The surface our binder covers is made of a short helix, the loops on either side of it, and a nearby strand. It belongs to a DUF3102 domain-containing protein from Cyanophyceae. Every structure and binding effect here is computed, not measured.

Here is the target: MTGRLNKLQQDLKNIETEVANLAERMREKYRIYLDLLGESLYKQAIGAVYYICTRYYGGEFLALSHSNRQKLQEEIKALGQEAKASLQQLGEQSFDRGTFSGVGFSKSPAETKNTPDFLKLFLNKPENIAATGEINNPDILLYCCRVLEKNCIEILNHLSKQINQQLQKAYILPPYLPSQIIDMAIQAGEEGQSLGGGNNMLNILVEAKNPEPEEEKDEDEDEDDGDDHDFSSGKVTKVTAIHLRMAELEFADTRLSVERNQIRSLWEQLNRLGKQYYHLRKEYTIAQAEAAWRSSWYD

And here is our starting minibinder: DLRVEVEFRLDEMSLEDAEREIEKEFEKALEEAENEEQRERIERIKKIFLEMAKELYKAGLDFILSMTISR

The predicted pose of the binder on its target:
């Protein structure tokens, strides 16, 4: 009995040490990745705006004065630099600051019976994040990584929103399209694989009821040749907007792909340690309960 | 891959009609889902499409909502 508890306790301690080592490796690898991501994001965001302003909305871009074209370009650069700085800051602060708000490792008894044991580590939220810097609990490490990945996506989506707002302000994107629609399309694109566009862009098909909001028309047929009018759909307009996605950034930049693969390897190691930790904790609790039962039993 | 497309014309449909068409299209996608994770993603996308329809309707815009959902 005592020997079994001592062995389980030692095995748990060994896993905690391995998790702490893995946490430091993840911290350093993510810092490197986020620096590269910021650099790549800046360049690729500018490239996507270039496509928007030349291949898709060249007429609208040419309608801007030289001064206003320069102003737009300066705003896009400033937004890209801000996002790059946010990613760098994220890399410096991650794993150091708990975003905790609960108690330790909590179970959800109502849900555990239908869930495979090894998946429970990925479904349960950590209840308490240690205030000190060492992360030796695989659930806490997993949560930190998930929060970091979510924050990356939010920074990219925020940049996409800001760029699209600048493009609308400059009349390159239709100003009558509610910005909420573009934001919802970005959100849908994060859930699905693509809304079309590719290359850090998405498409929305809309039709304005009155492209010339003011004038009532003679029936002069003013549908300008309607050659881009498609098949009696009326005046359906394809609105192409910016949507910066980590997967597309990584596909276009081999340096990011390489670092992402190394991070995946660390995630696989975390999965293995998490399964071992869960099993050892379960066995340790059983052994403690058995010992407590025996010591309490009375004939 | 699965494509979902809904076309809405304000002078021909109510918002309720557009929502019904969205539900129909997404039911087809849900029948082709391979696992529970994919089903949950499809449901979240459907919810976003329903909200987009409401905003486009408020804005007085006819619309086509389309998306490819990966397997």
């Amino acid at each position: 009995m005592t020997g079994r508890l001592n062995k389980l306790q030692q095995d748990l301690k060994n896993i905690e040490t391995e998790v702490a080592n893995l946490a430091e490796r993840m911290r350093e690898k993510y810092r490197i990745y986020l620096d590269l991501l910021g650099e790549s994001l800046y360049k690729q965001a500018i490239g996507a705006v270039y496509y928007i302003c030349t291949r898709y909305y060249g007429g609208e871009f040419l309608a801007l004065s030289h001064s206003n074209r320069q102003k737009l370009q300066e705003e896009i650069k400033a937004l890209g630099q801000e996002a790059k700085a946010s990613l760098q800051q994220l890399g410096e602060q991650s794993f150091d600051r708990g975003t905790f708000s609960g108690v330790g490792f909590s179970k959800s008894p109502a849900e555990t019976k239908n869930t495979p044991d090894f998946l429970k580590l990925f479904l349960n939220k950590p209840e308490n994040i240690a205030a000190t810097g060492e992360i030796n609990n695989p659930d806490i490490l997993l949560y930190c990584c998930r929060v970091l990945e979510k924050n990356c996506i939010e920074i990219l989506n925020h940049l996409s929103k800001q760029i699209n707002q600048q493009l609308q302000k400059a009349y390159i994107l239709p100003p009558y399209l509610p910005s909420q629609i573009i934001d919802m399309a970005i959100q849908a694109g994060e859930e699905g694989q693509s809304l079309g566009g590719g290359n850090n862009m998405l498409n929305i098909l809309v039709e304005a009821k009155n492209p010339e909001p003011e004038e009532e028309k003679d029936e002069d047929e003013d549908e300008d040749d309607g050659d881009d009018h498609d098949f009696s759909s009326g005046k359906v307009t394809k609105v192409t907007a910016i949507h910066l996605r980590m997967a597309e950034l990584e596909f276009a930049d081999t340096r990011l792909s390489v670092e992402r693969n190394q991070i995946r390897s660390l995630w696989e190691q975390l999965n293995r340690l998490g399964k071992q930790y869960y099993h050892l904790r379960k066995e340790y609790t059983i052994a403690q309960a058995e010992a407590a039962w025996r010591s309490s039993w009375y004939d | 891959d699965l494509r979902v497309e809904v076309e809405f014309r304000l002078d021909e449909m109510s918002l309720e009609d557009a929502e019904r068409e969205i539900e129909k299209e997404f039911e087809k996608a849900l029948e082709e889902a391979e696992n529970e994770e994919q089903r949950e993603r499809i449901e979240r996308i459907k919810k976003i499409f329903l909200e987009m329809a409401k905003e486009l309707y408020k804005a007085g815009l006819d619309f086509i909502l389309s998306m490819t959902i990966s397997r």

The binder has 71 residues, so any higher number belongs to the target. Its second helix lays I48, M52 and L56 against the target helix, around I181, M184 and A188. Its second strand pairs with the target backbone at L205 and E207, while R9 and R44 form salt bridges with E207 and E191, respectively. We begin with this design as the current lead.

## Step 1: The second helix

E51G+L56F seems, in the prediction, to hurt binding. Phenylalanine extends position 56 from target I181 to L177 and V206, while glycine gives up most of E51's contact with M184. Other contacts appear too, so the contacts don't readily explain the setback.

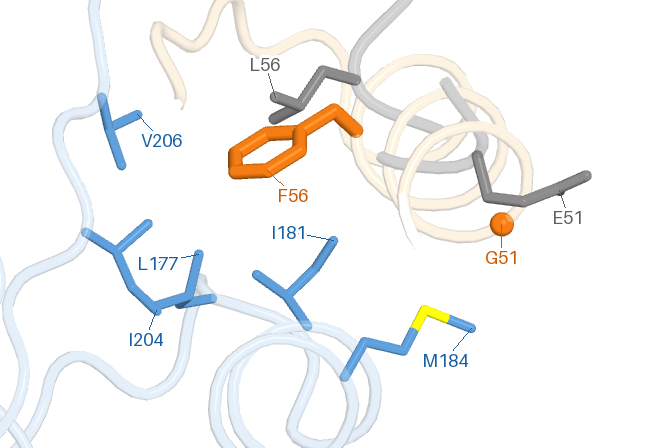
E51G+L56F beside target L177, I181, M184 and V206, with old side chains gray, new ones orange and target residues blue. Only one of the repeated predictions is pictured each time, with dashes for its possible hydrogen bonds; the description keeps to bonds found in a majority of the models.

## Step 2: Helix and strand

For L56F+D62S, the model reports essentially unaltered binding. F56 again reaches target V206, but binder M52 loses I181. Serine keeps the backbone hydrogen bond to E207 while removing a negative charge beside it. Gains and losses may cancel, and we keep neither substitution.

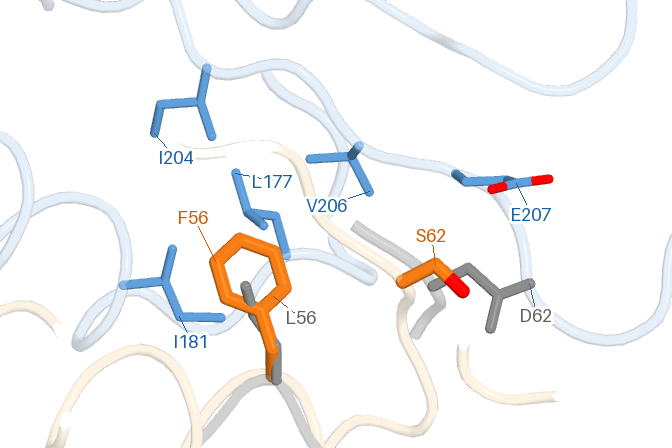
L56F+D62S beside target I181, V206 and E207.

## Step 3: Two charged residues

With R9A+E51Y, the binder is predicted to bind less avidly. Alanine cannot replace R9's salt bridge to target E207, and tyrosine brings a bulky ring to where E51 meets M184. No reliable pose emerges, so the cause stays open.

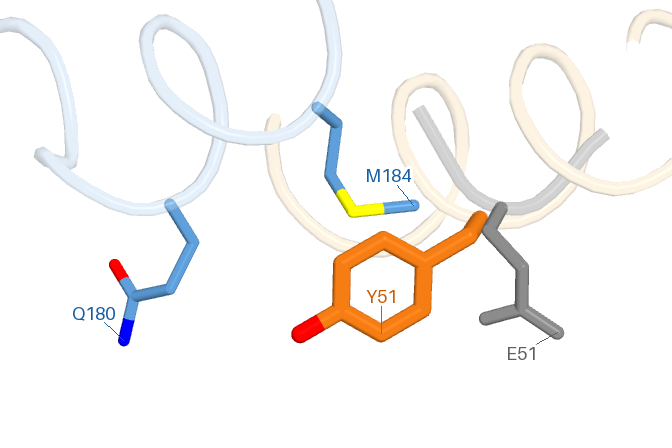
E51Y beside target Q180 and M184.

## Step 4: The same two positions

In the R9K+E51G variant, the modelled association is about as strong as in the current lead, which stays. The bridge to target E207 goes, as do most of position 51's contact with M184 and binder S70's hydrogen bond to Q193. Apparently none is essential.

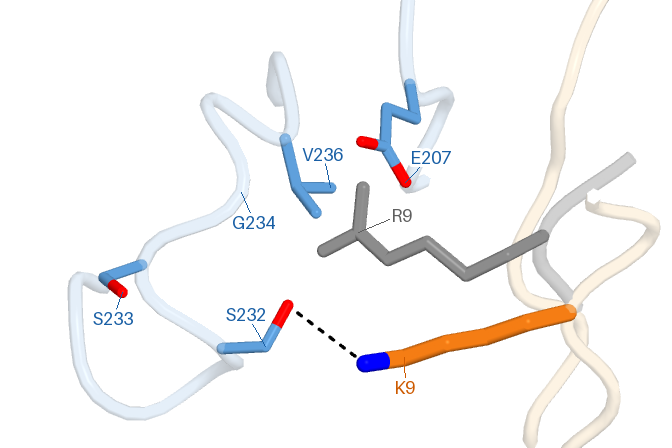
R9K near target E207, S233 and V236.

## Step 5: Entering the second strand

Carrying L61A+I64L, the binder is expected to attach less firmly. In the current lead, L61 rests on target Y176 and A208, and I64 pairs with the backbone of L205. Alanine may be too short to cover that patch, but the variant's placement is too uncertain to tell.

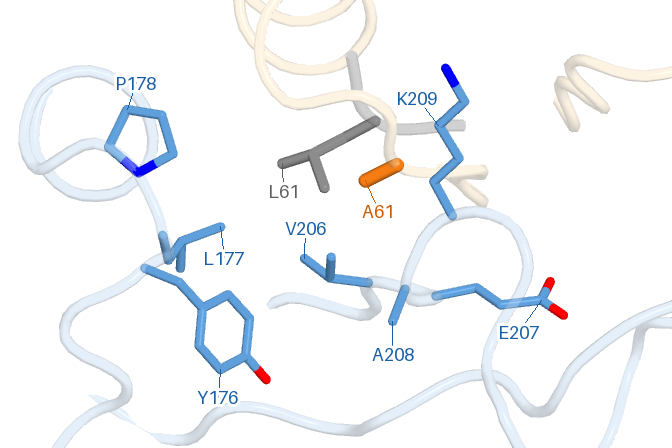
L61A among target Y176, L177 and A208.

## Step 6: Two aromatic rings

Taken as a whole, E51F+S66W is predicted to bind less tightly than the current lead. F51 still meets target M184, and tryptophan covers L195, which serine only grazes. However, binder S70 loses its hold on Q193, so accommodating the rings may carry a cost elsewhere.

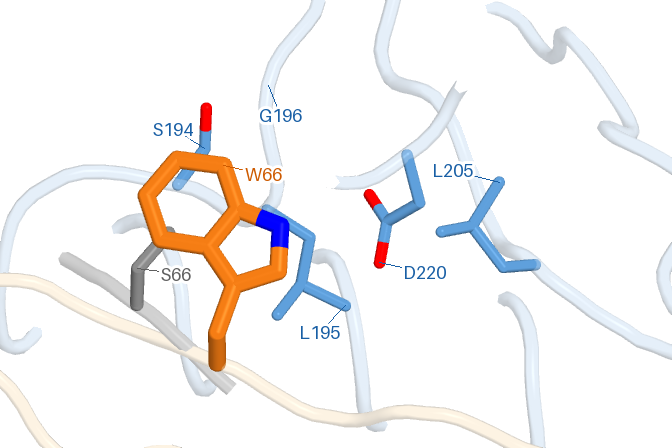
S66W beside target S194, L195 and L205.

## Step 7: Branched side chains

Our computed verdict on L56V+I64L is that it seems to hurt binding badly. Valine shortens the side chain that meets target I181, and leucine shifts the branching next to L205. There is no dependable pose, though both variants containing I64L fall behind, perhaps because isoleucine suits a strand better.

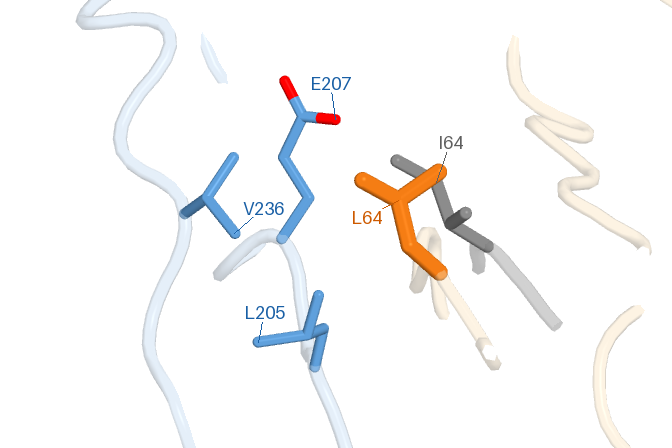
I64L near target L205, E207 and V236.

## Step 8: Two acidic residues

For E55I+D62S, the model returns improved binding, and this becomes the current lead. Where E55 contacts only target I181, isoleucine nestles among P178, Q180, I181 and M184, a largely nonpolar patch that should suit it. S62 preserves the backbone bond to E207 without the like charge. The new packing is a plausible explanation, but neither substitution is tested alone.

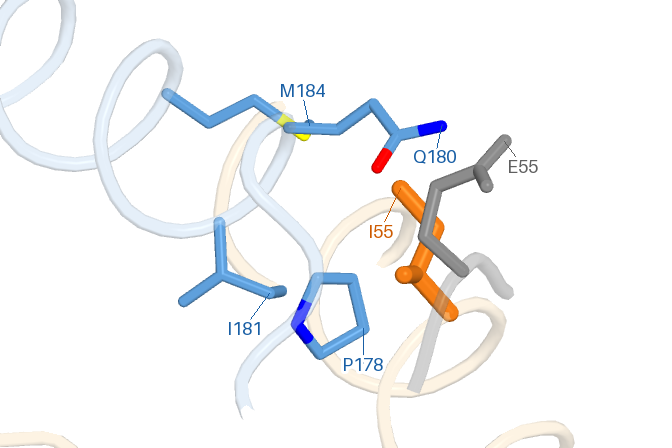
E55I among target P178, Q180, I181 and M184.

## Step 9: The first strand

With R3H+V4F, the prediction is that the binder may well bind less avidly. Neither position steadily touches the target, before or after, although binder S70 stops leaning on Q193. The effect may be indirect, through the binder's own fold.

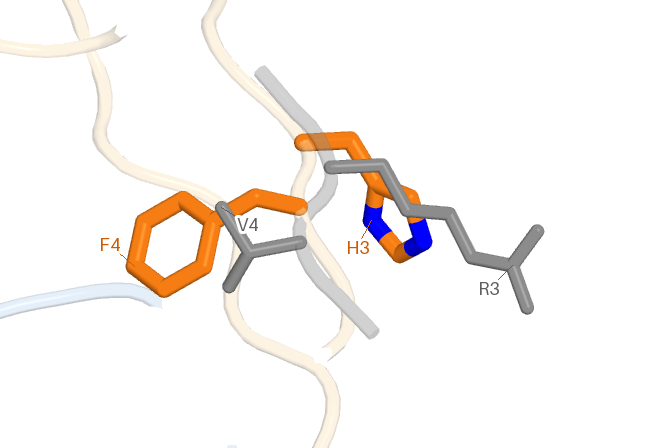
R3H+V4F, with no target residue near enough to draw.

## Step 10: Amides in the helix

In the E51N+L56Q variant, computed binding is far weaker than in the current lead. Asparagine replaces the glutamate lying against target M184, and glutamine replaces the leucine against I181. Burying a polar amide there could be costly, but we have no trustworthy pose to check.

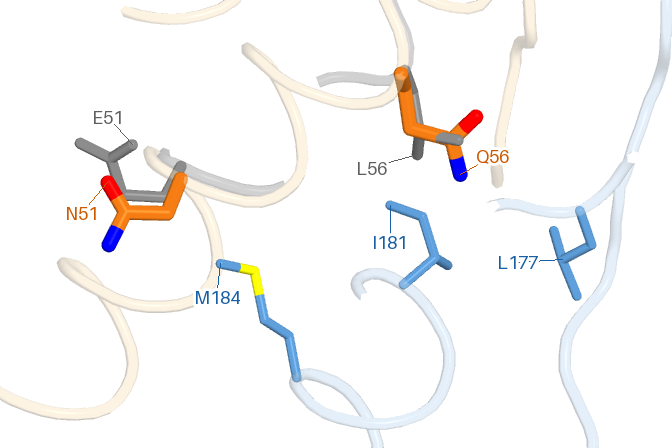
E51N+L56Q beside target L177, I181 and M184.

## Step 11: One larger, one smaller

Carrying F49W+E51G, the binder is expected to attach more firmly, and we carry both forward. Position 49 goes from brushing target L195 to brushing A188, glycine largely lets go of M184, and binder M67 loses G192 and L195. These contacts don't explain the gain.

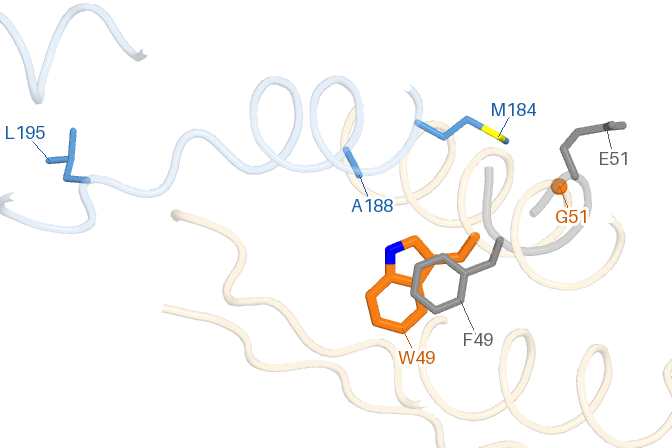
F49W+E51G near target M184, A188 and L195.

## Step 12: Revisiting 55 and 62

Taken together, I55F+S62H gives far looser predicted binding than the current lead. Phenylalanine may be too large for isoleucine's place between target P178 and M184, or histidine may disturb the pairing at E207. The model cannot place this variant reliably, so both remain guesses.

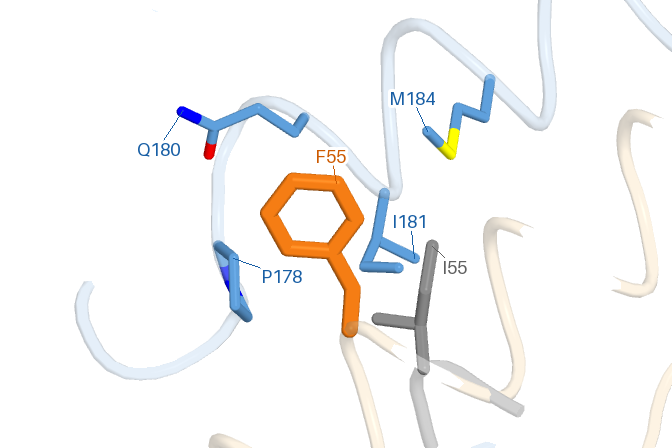
I55F among target P178, Q180, I181 and M184.

## Step 13: A loop and the second strand

N35S+S66E seems, by the calculation, to help binding, and both join the current lead. Position 35 makes no steady target contact either way. E66, unlike the serine, lies against target S194 and L195 and hydrogen-bonds to the L195 backbone. Nearby, binder M67 regains G192, and T68 gains a backbone bond to Q193 as S70 loses one to G192. That points toward S66E without isolating it.

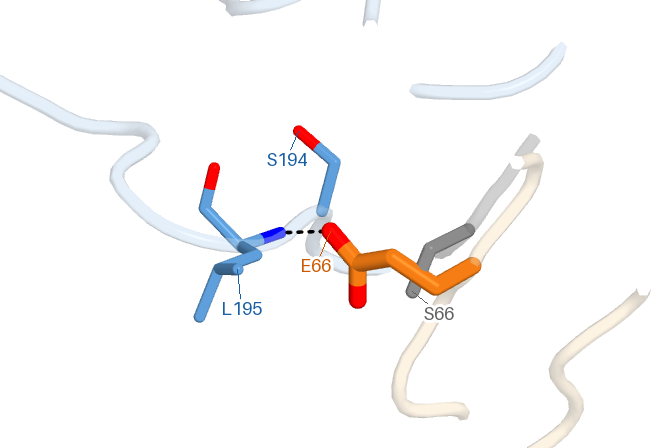
S66E beside target S194 and L195.

## Step 14: Arginine and methionine

For R9K+M67G, the model reports impaired binding. Lysine loses the bridge to target E207, and glycine gives up methionine's packing against A188, G192 and Q193. Binder I45 and W49 pick up Q193, but T68 loses its backbone bond there and M52 loses A185. The methionine may help organize this corner.

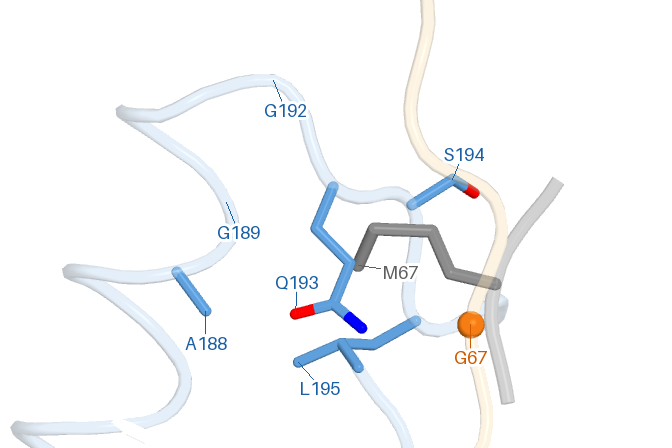
M67G beside target A188, G192 and Q193.

## Step 15: Neighbors in a loop

With R9K+L10R, the modelled binder may well bind much as before, so the current lead stays. Position 10 has no lasting target contact in either form. The E207 bridge disappears, along with binder L61's contact with L177, again suggesting that the bridge is dispensable.

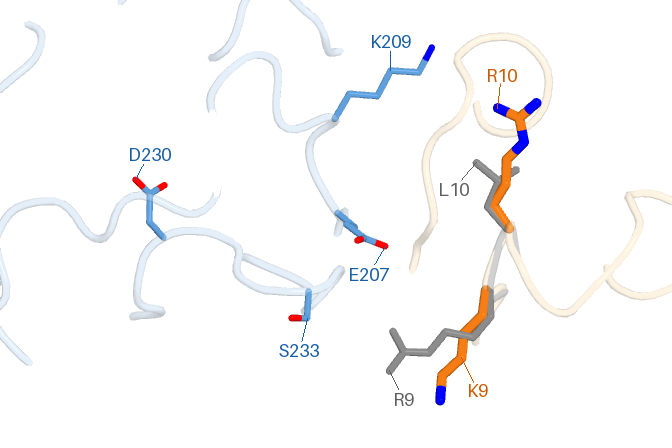
R9K+L10R near target E207, K209 and D230.

## Step 16: Both strands

In the V4F+M67G variant, predicted binding is weaker than in the current lead. Position 4 stays off the interface, while glycine again surrenders target A188 and G192, with the same rearrangement around Q193. The repetition implicates M67G, although V4F also appears in an earlier setback.

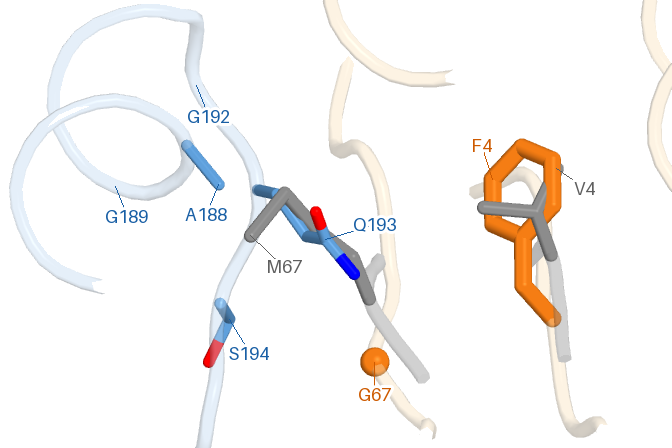
V4F+M67G, with target A188, G192 and Q193.

## What this target asks of a binder

The best design carries N35S+F49W+E51G+E55I+D62S+S66E. It is predicted to bind far better than the start, with a confidently modelled interface.

Here is its sequence: DLRVEVEFRLDEMSLEDAEREIEKEFEKALEEAESEEQRERIERIKKIWLGMAKILYKAGLSFILEMTISR

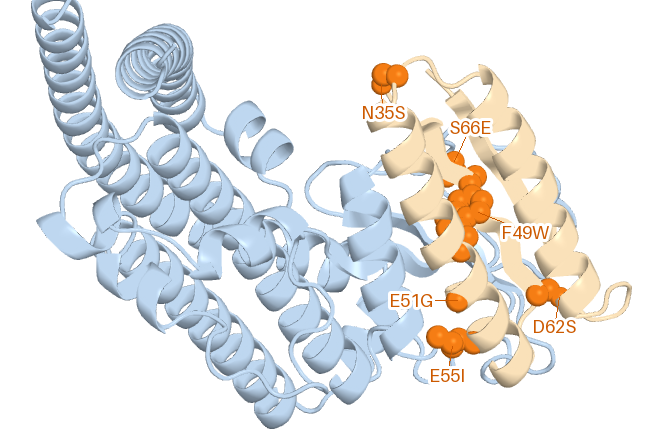
The whole final complex, with the target pale blue, the binder pale orange and the substituted side chains as orange spheres.

So what do the predictions favor? First, a nonpolar helix face: binder I48, M52, I55, L56 and A59 cover the target from P178 to A188, flanked by L61 on Y176 and L177 and by positively charged R44 at E191. Tryptophan at 49 and glycine at 51 are favored as a pair, for unclear reasons.

Second, they favor a strand that bonds to the target backbone through positions 62, 64 and 68. In the best design it offers a small, neutral serine beside E207, isoleucine against L205 and F231, glutamate at 66 reaching L195, and methionine at 67 against A188 and G192. Binder R9's salt bridge appears to matter less.

The predictions argue against stripping the side chain at 61 or 67, shortening 56 or making it polar, putting leucine at 64, and placing rings at 4, at 51, or at 55 and 62 together. Each of those warnings comes from paired substitutions, so the blame on any single position remains an inference.